The target was L-threonylcarbamoyladenylate synthase from a Saprospiraceae bacterium, or possibly one domain of that enzyme, and the binder was a miniprotein of 63 residues.

Target sequence: MNDESNFNNDITHCITHLREELLILYPTDTVWGIGCDAQSEVAINKIIDLKNRPGSKSFIILVASFNDISNFAKPPSLAMLDFANKSEKPVTFILKDAKNLASQLISEDGTVAIRVPDDPFCRELLLKFGKPIVSTSANISGEFTPGLFKEISKPILKGVDYIVQFDQTNNVEKSGSRIITEDADGIIKVIRD

Starting binder sequence: MELTKKEKEMIRAFANFMFGGNKKNPVKDLSDEYIKEVVKGIKEKGFMSEFTEEQIEKLKQYY

Here is the predicted structure of the unmutated complex.
Amino acid sequence: MNDESNFNNDITHCITHLREELLILYPTDTVWGIGCDAQSEVAINKIIDLKNRPGSKSFIILVASFNDISNFAKPPSLAMLDFANKSEKPVTFILKDAKNLASQLISEDGTVAIRVPDDPFCRELLLKFGKPIVSTSANISGEFTPGLFKEISKPILKGVDYIVQFDQTNNVEKSGSRIITEDADGIIKVIRD
Amino acid sequence: MELTKKEKEMIRAFANFMFGGNKKNPVKDLSDEYIKEVVKGIKEKGFMSEFTEEQIEKLKQYY
Repeated sequence: MNDESNFNNDITHCITHLREELLILYPTDTVWGIGCDAQSEVAINKIIDLKNRPGSKSFIILVASFNDISNFAKPPSLAMLDFANKSEKPVTFILKDAKNLASQLISEDGTVAIRVPDDPFCRELLLKFGKPIVSTSANISGEFTPGLFKEISKPILKGVDYIVQFDQTNNVEKSGSRIITEDADGIIKVIRD
Repeated sequence: MELTKKEKEMIRAFANFMFGGNKKNPVKDLSDEYIKEVVKGIKEKGFMSEFTEEQIEKLKQYY
């Protein structure tokens, strides 16, 4: 199954749309995500409009590797890495000193939510795009969060510019990542399980 | 100057995410040779500030 997957055409289309400040709908190691260039204020505003997203919610930023995080924020502490190493779920880090990202992604305290995805599709997409990608759930804000592609509503499907064809028939129900932060005392806090 | 369990866990976590270690089946026996390689990576990536001065003195034996 894994070695027989072919998403090269999807990757090519995704990169074209990302470079044009357009929206993609793509599978991740968590739920399907709406994505755009994380350095494009224009594209992020399109996501905000599509989702009717209130300004109080954070976006998640995908990067290709843990070594790339320092380009966009203070790297995760060793305590955060130890937590992620022991976690059964994908982990998103709330990190300080956000930089080189569109301003809509940065919280008032200068933090940003970053994840390094562990699936072959996202790893290839991020490596070839060479820039961070926004990830947010594929639903209108306040509505049900889809765990499967078939649960994604028509307004979302019509509102994105490219829909990845790979993995649409996957019936394994998925949920969002675990989100963690580190407080001033170095204690890891889970803010979303 | 032996590394504590906690210090070994920090080294394993760094290796698994930053140095290409085996996340699913972590190395049970951290050989001195492997620790030297990981400590080199910790230094190069700027993670030495995560350690106390006492811990840094322990890690210097692996330089």

The site on the target comprised Phe66, Asn67 and a helical stretch from Leu78 to Lys86, bordered by the loop residues Pro75, Pro76, Ser77 and Ser87. The binder met it with its first helix and with a loop carrying Phe47, Glu50 and Phe51. Below, residues numbered up to 63 belong to the binder and all higher numbers to the target. Every structure and binding effect was computed, and none was measured. Each step was compared with the current lead, initially the starting design.

The first step, threonine in place of Lys23, ranked far lower. This loop lysine had only grazed the target's Ala84 and Asn85, and the variant could not be placed on the target with confidence. Such marginal contacts did not explain so large a loss, and the starting design was kept.

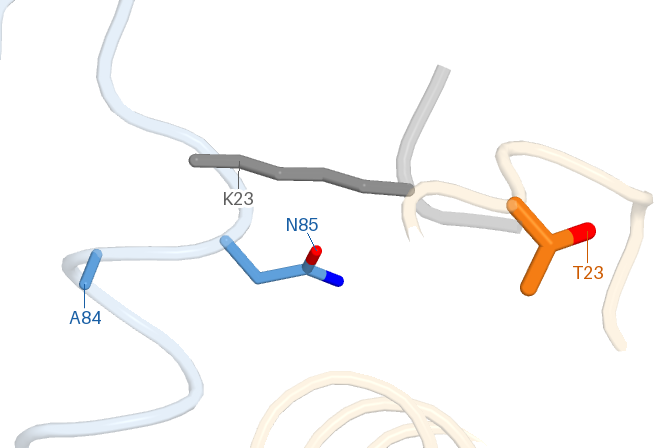
Threonine in place of Lys23, overlaid on the earlier pose near Ala84 and Asn85, with the old side chain gray, the new one orange and target residues blue. Throughout, dashed lines are the polar contacts of just the one model drawn; the text follows the consensus of the predictions, so the two can differ.

Tyrosine in place of Met18, in the first helix, was predicted to boost binding. Methionine had rested against the target's Phe66 and Asn67, and tyrosine kept both contacts while also reaching Leu81. Its broad ring probably covered this largely hydrophobic patch more fully. The variant became the current lead.

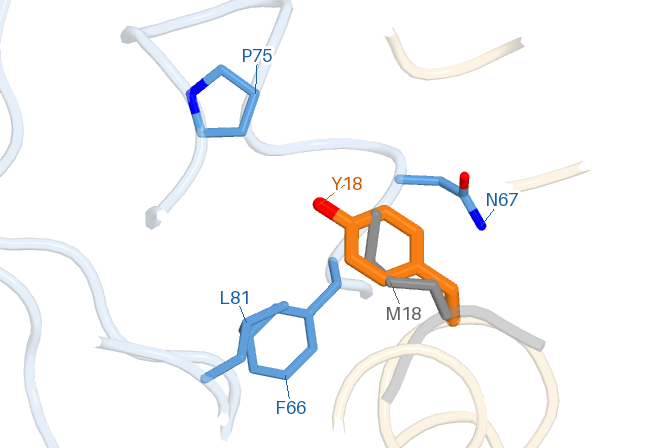
Tyrosine in place of Met18, shown with the target's Phe66, Asn67, Pro75 and Leu81.

Glutamine in place of Tyr18 brought a large predicted loss, and no reliable binding arrangement emerged. A flexible, polar amide was presumably a poor substitute for a ring lying against Phe66 and Leu81, so Tyr18 stayed.

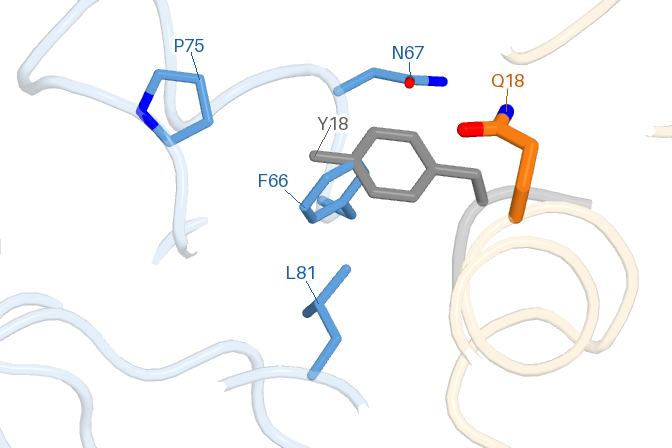
Glutamine in place of Tyr18, shown with the target's Phe66, Asn67, Pro75 and Leu81.

The next step combined methionine in place of Phe14, histidine in place of Asn16 and tyrosine in place of Glu50, and its predicted effect was negative. Met14 still touched Leu78, but His16 only brushed Asn85, to which asparagine had hydrogen-bonded. Tyr50 lay against Pro75 and Leu78, giving up the glutamate's contact with Ser77 and its hydrogen bond to the Leu78 backbone. Elsewhere, Lys45 lost its hydrogen bond to Asn67, and Phe47 left Leu78. The lost polar contacts may have mattered, but no single mutation could be blamed, and none was retained.

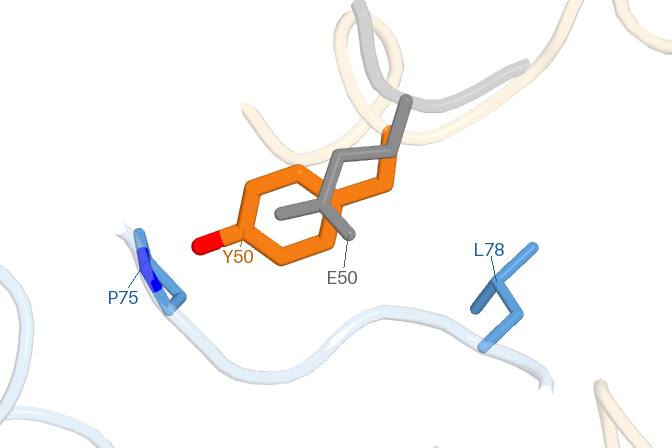
Tyrosine in place of Glu50 near the target's Pro75 and Leu78, with the old binder overlaid on the new pose.

With leucine in place of Met10, leucine in place of Phe17 and serine in place of Val38, the design was expected to be a much stronger binder. In the first helix, Leu10 kept the methionine's contact with Leu78 and added Asp82. Leu17 held on to Phe66 and Leu81 but no longer reached Ala84 or Asn85. Position 38, in the second helix, had no consistent contact with the target before or after. The leucines may have fitted the surface more snugly, although the credit could not be divided. All three mutations entered the current lead.

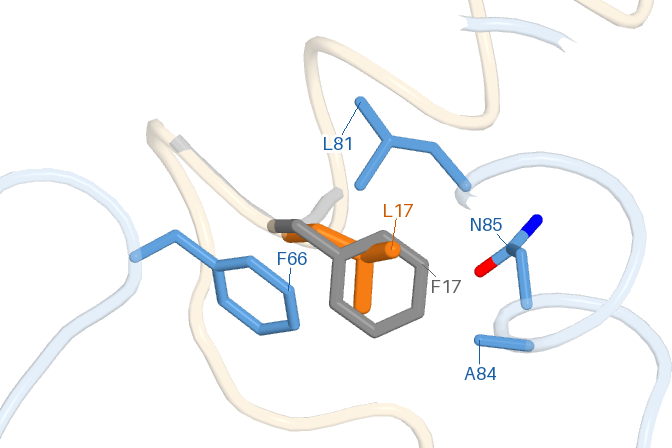
Leucine in place of Phe17, shown with the target's Phe66, Leu81, Ala84 and Asn85.

Alanine in place of Leu10 was predicted to diminish binding sharply. The small side chain still touched Leu78 but fell short of Asp82, and the binder shifted on the target. Phe14 moved against Leu81 while Ala13 lost contact with it, and Lys6 lost both its salt bridge to Asp82 and its proximity to the like-charged Lys86. The bulk of leucine apparently helped to seat the helix, and it was kept.

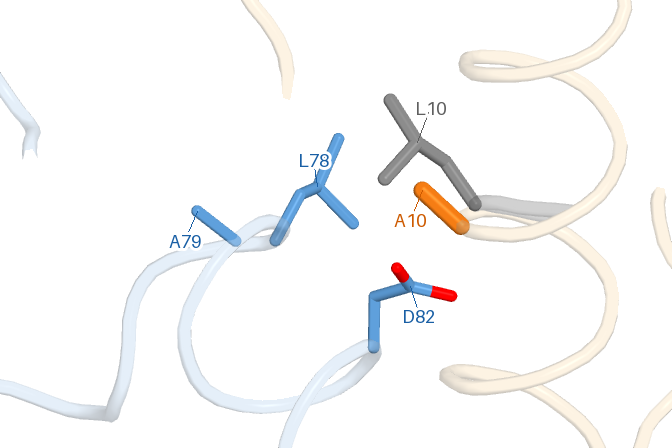
Alanine in place of Leu10, shown with the target's Leu78, Ala79 and Asp82.

Tyrosine in place of Phe47 gave a predicted gain. This loop residue continued to lie against Ser77, Leu78 and Leu81, and now also formed a hydrogen bond to the backbone of Pro76. The added hydroxyl probably accounted for the gain, since it supplied a polar anchor without sacrificing the ring's packing. Tyr47 was carried forward.

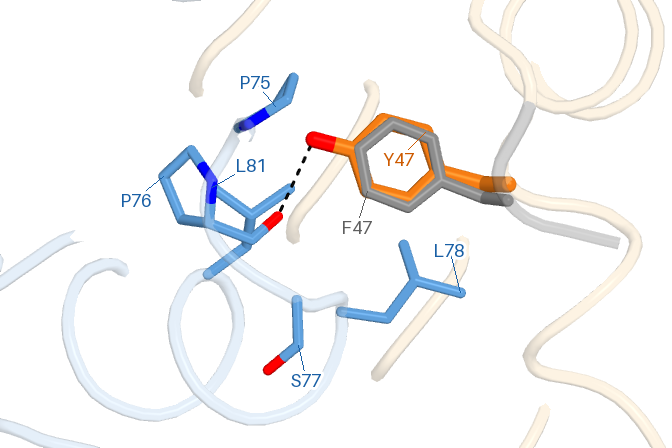
Tyrosine in place of Phe47, shown with the target's Pro75, Pro76, Ser77, Leu78 and Leu81.

A variant with methionine in place of Leu10, phenylalanine in place of Leu17 and methionine in place of Tyr18 ranked far lower. Back at their starting identities, position 10 lost Asp82, position 17 regained Ala84 and Asn85, and position 18 touched only Phe66. Phe14 picked up Leu78, but Ala13 parted from Asn85 and Tyr47 from Leu81. The result agreed with the earlier gains in this helix, and the wider reach of Phe17 evidently did not compensate. The current lead was unchanged.

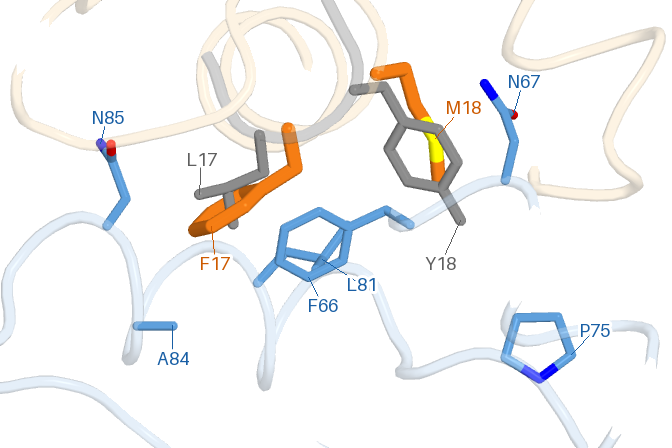
Phenylalanine in place of Leu17 and methionine in place of Tyr18, shown with the target's Phe66, Asn67, Pro75, Leu81, Ala84 and Asn85.

Arginine in place of Glu9, isoleucine in place of Pro26 and phenylalanine in place of Tyr47 together had a strongly negative predicted effect. Glu9, in the first helix, had formed a salt bridge with Lys86 while lying near the like-charged Asp82. Arginine reversed this, pairing with Asp82 but approaching Lys86, so one unfavorable neighbor replaced another. Loop position 26 stayed clear of the target, Phe47 lacked the hydrogen bond to Pro76, and Ala13 lost Leu81. The earlier single mutation at position 47 suggested that the missing hydroxyl contributed, but the shares of the other two were unknown. The set was discarded.

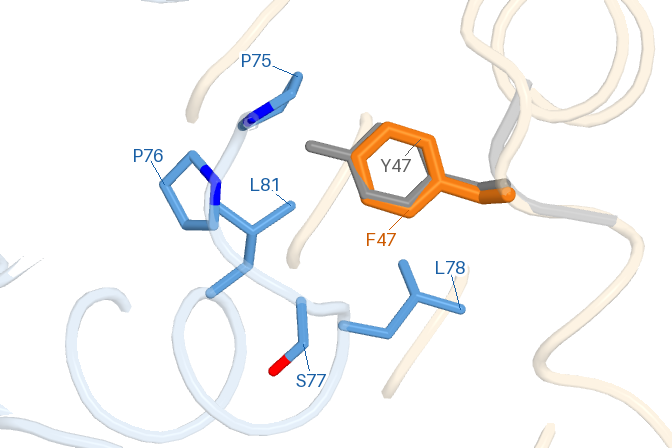
Phenylalanine in place of Tyr47, shown with the target's Pro75, Pro76, Ser77, Leu78 and Leu81.

Histidine in place of Glu50 was expected to make a much weaker binder. The glutamate had touched Ser77 and Leu78 and hydrogen-bonded to the Leu78 backbone, whereas histidine met only Pro75. The binder moved, bringing Phe14 against Leu78 and Leu81 and letting Asn22 hydrogen-bond to the backbone of Val116. In exchange, Ala13 lost Leu81, and the hydrogen bonds from Lys45 to Asn67 and from Tyr47 to Pro76 disappeared. A carboxylate is well suited to accepting a hydrogen bond from a backbone amide, and Glu50, which was retained, probably held the loop in position this way.

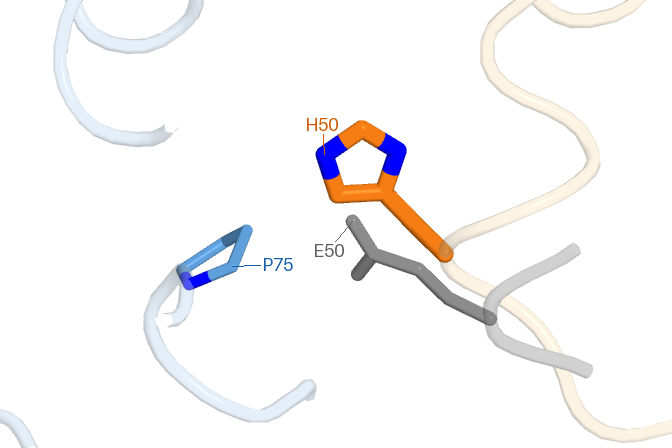
Histidine in place of Glu50 near the target's Pro75, with the old binder overlaid on the new pose.

Leucine in place of Arg12 ranked lower. From the first helix, arginine had made glancing contact with Asn85 and Lys86, while leucine skimmed only Asn85. A hydrophobic side chain may have been ill suited to this polar edge, and the mutation was dropped.

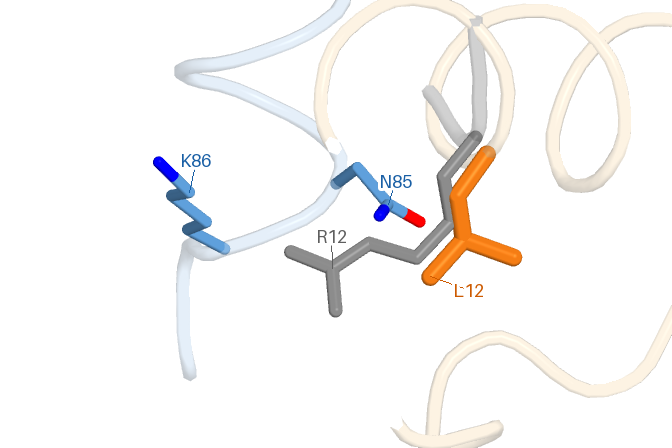
Leucine in place of Arg12, shown with the target's Asn85 and Lys86.

For lysine in place of Arg12, the predicted effect was also negative. Like leucine, it kept only a faint contact with Asn85, so preserving the positive charge was not enough. The reach or shape of arginine may have mattered, though such weak contacts offered little explanation. Arg12 remained.

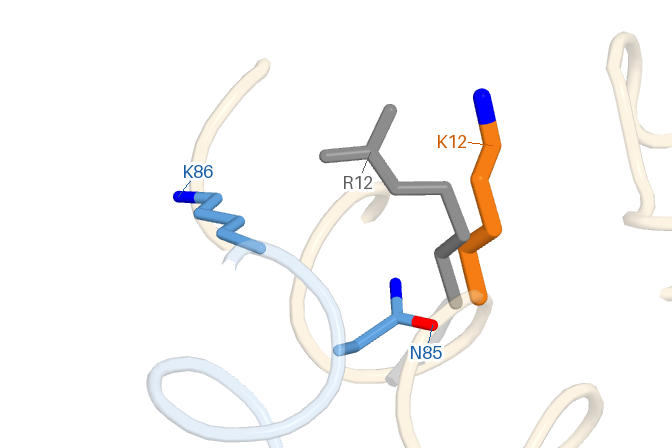
Lysine in place of Arg12, shown with the target's Asn85 and Lys86.

Isoleucine in place of Tyr18 produced a large predicted loss, and the model found no dependable placement for the binder. Hydrophobicity alone therefore seemed insufficient here. A short, branched side chain presumably could not span Phe66, Asn67 and Leu81 as tyrosine did, or even match the reach of methionine. The current lead stood.

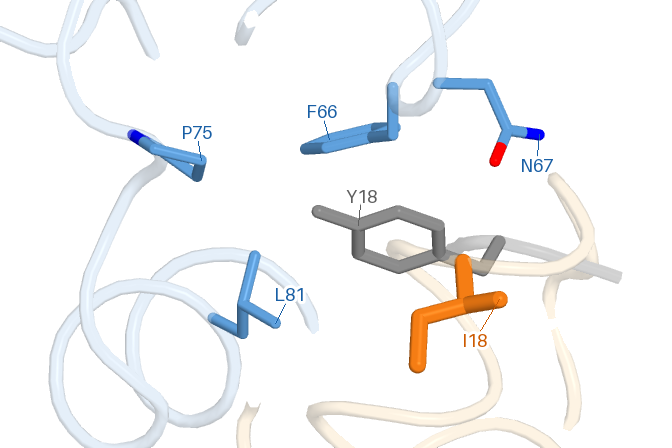
Isoleucine in place of Tyr18, overlaid on the earlier pose with the target's Phe66, Asn67, Pro75 and Leu81.

Histidine in place of Leu17 was predicted to diminish binding severely, and it left the binder's position uncertain. Both leucine and phenylalanine had settled against Phe66 and Leu81, which suggested that the polarity of histidine, more than its ring, was the difficulty. Leu17 was kept.

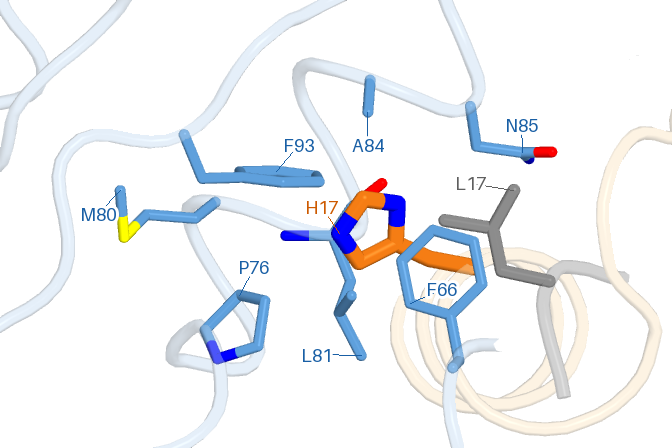
Histidine in place of Leu17, overlaid on the earlier pose with the target's Phe66, Pro76, Met80, Leu81, Ala84, Asn85 and Phe93.

Threonine in place of Asn16 left predicted binding essentially unchanged. Threonine still rested against Asn85 but made no hydrogen bond to it, and Tyr47 lost its contact with Leu81. That hydrogen bond thus appeared dispensable, but with no advantage to the mutation, Asn16 stayed.

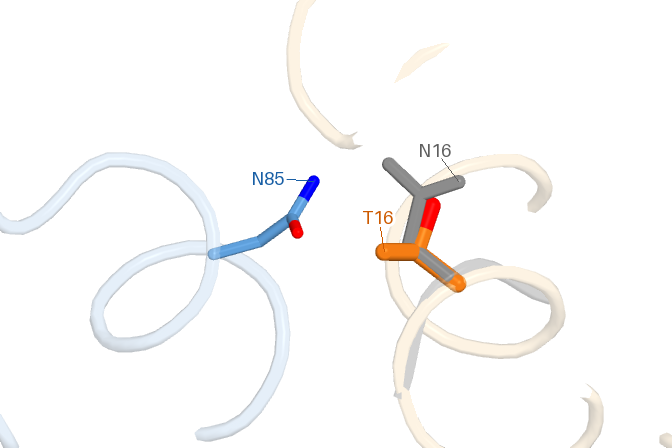
Threonine in place of Asn16, shown with the target's Asn85.

The best design overall was the one reached in the seventh step, which differed from the start by Leu10, Leu17, Tyr18, Ser38 and Tyr47. It ranked far higher than the starting design, and its interface was predicted with confidence.

Final binder sequence: MELTKKEKELIRAFANLYFGGNKKNPVKDLSDEYIKESVKGIKEKGYMSEFTEEQIEKLKQYY

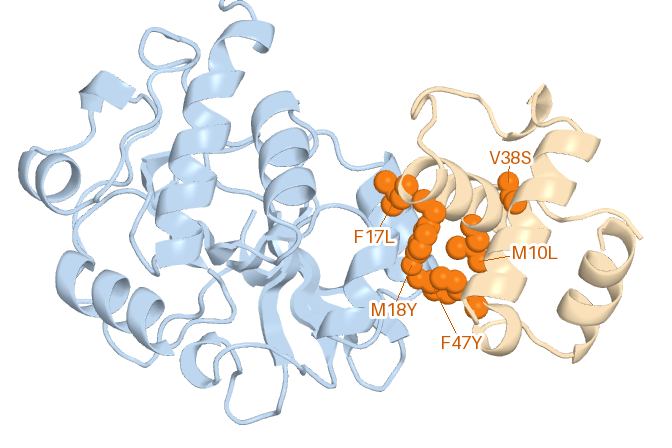
The whole final complex, with the target pale blue, the binder pale orange and side chains that differ from the start as orange spheres.

Taken together, the predictions favored a binder that covered the target's Phe66, Leu78 and Leu81 with well-fitting hydrophobic side chains and secured the neighboring backbone with hydrogen bonds. In the first helix, this meant leucine at position 10 against Leu78 and Asp82, a nonpolar residue such as leucine at 17, and tyrosine at 18 across Phe66, Asn67 and Leu81. In the loop, it meant Tyr47 bonded to the backbone of Pro76 and Glu50 to that of Leu78. Ala13, Phe51, the Glu9 salt bridge to Lys86 and the Lys45 hydrogen bond to Asn67 completed the interface, although their contributions were not isolated. Arg12 and Lys23 were preferred to the replacements tried despite their light contacts, whereas position 16 accepted threonine as readily as asparagine. The predictions argued against shrinking position 10 to alanine, putting histidine at 17, exchanging the ring at 18 for glutamine or isoleucine, and giving up either of the loop's hydrogen bonds to the target backbone.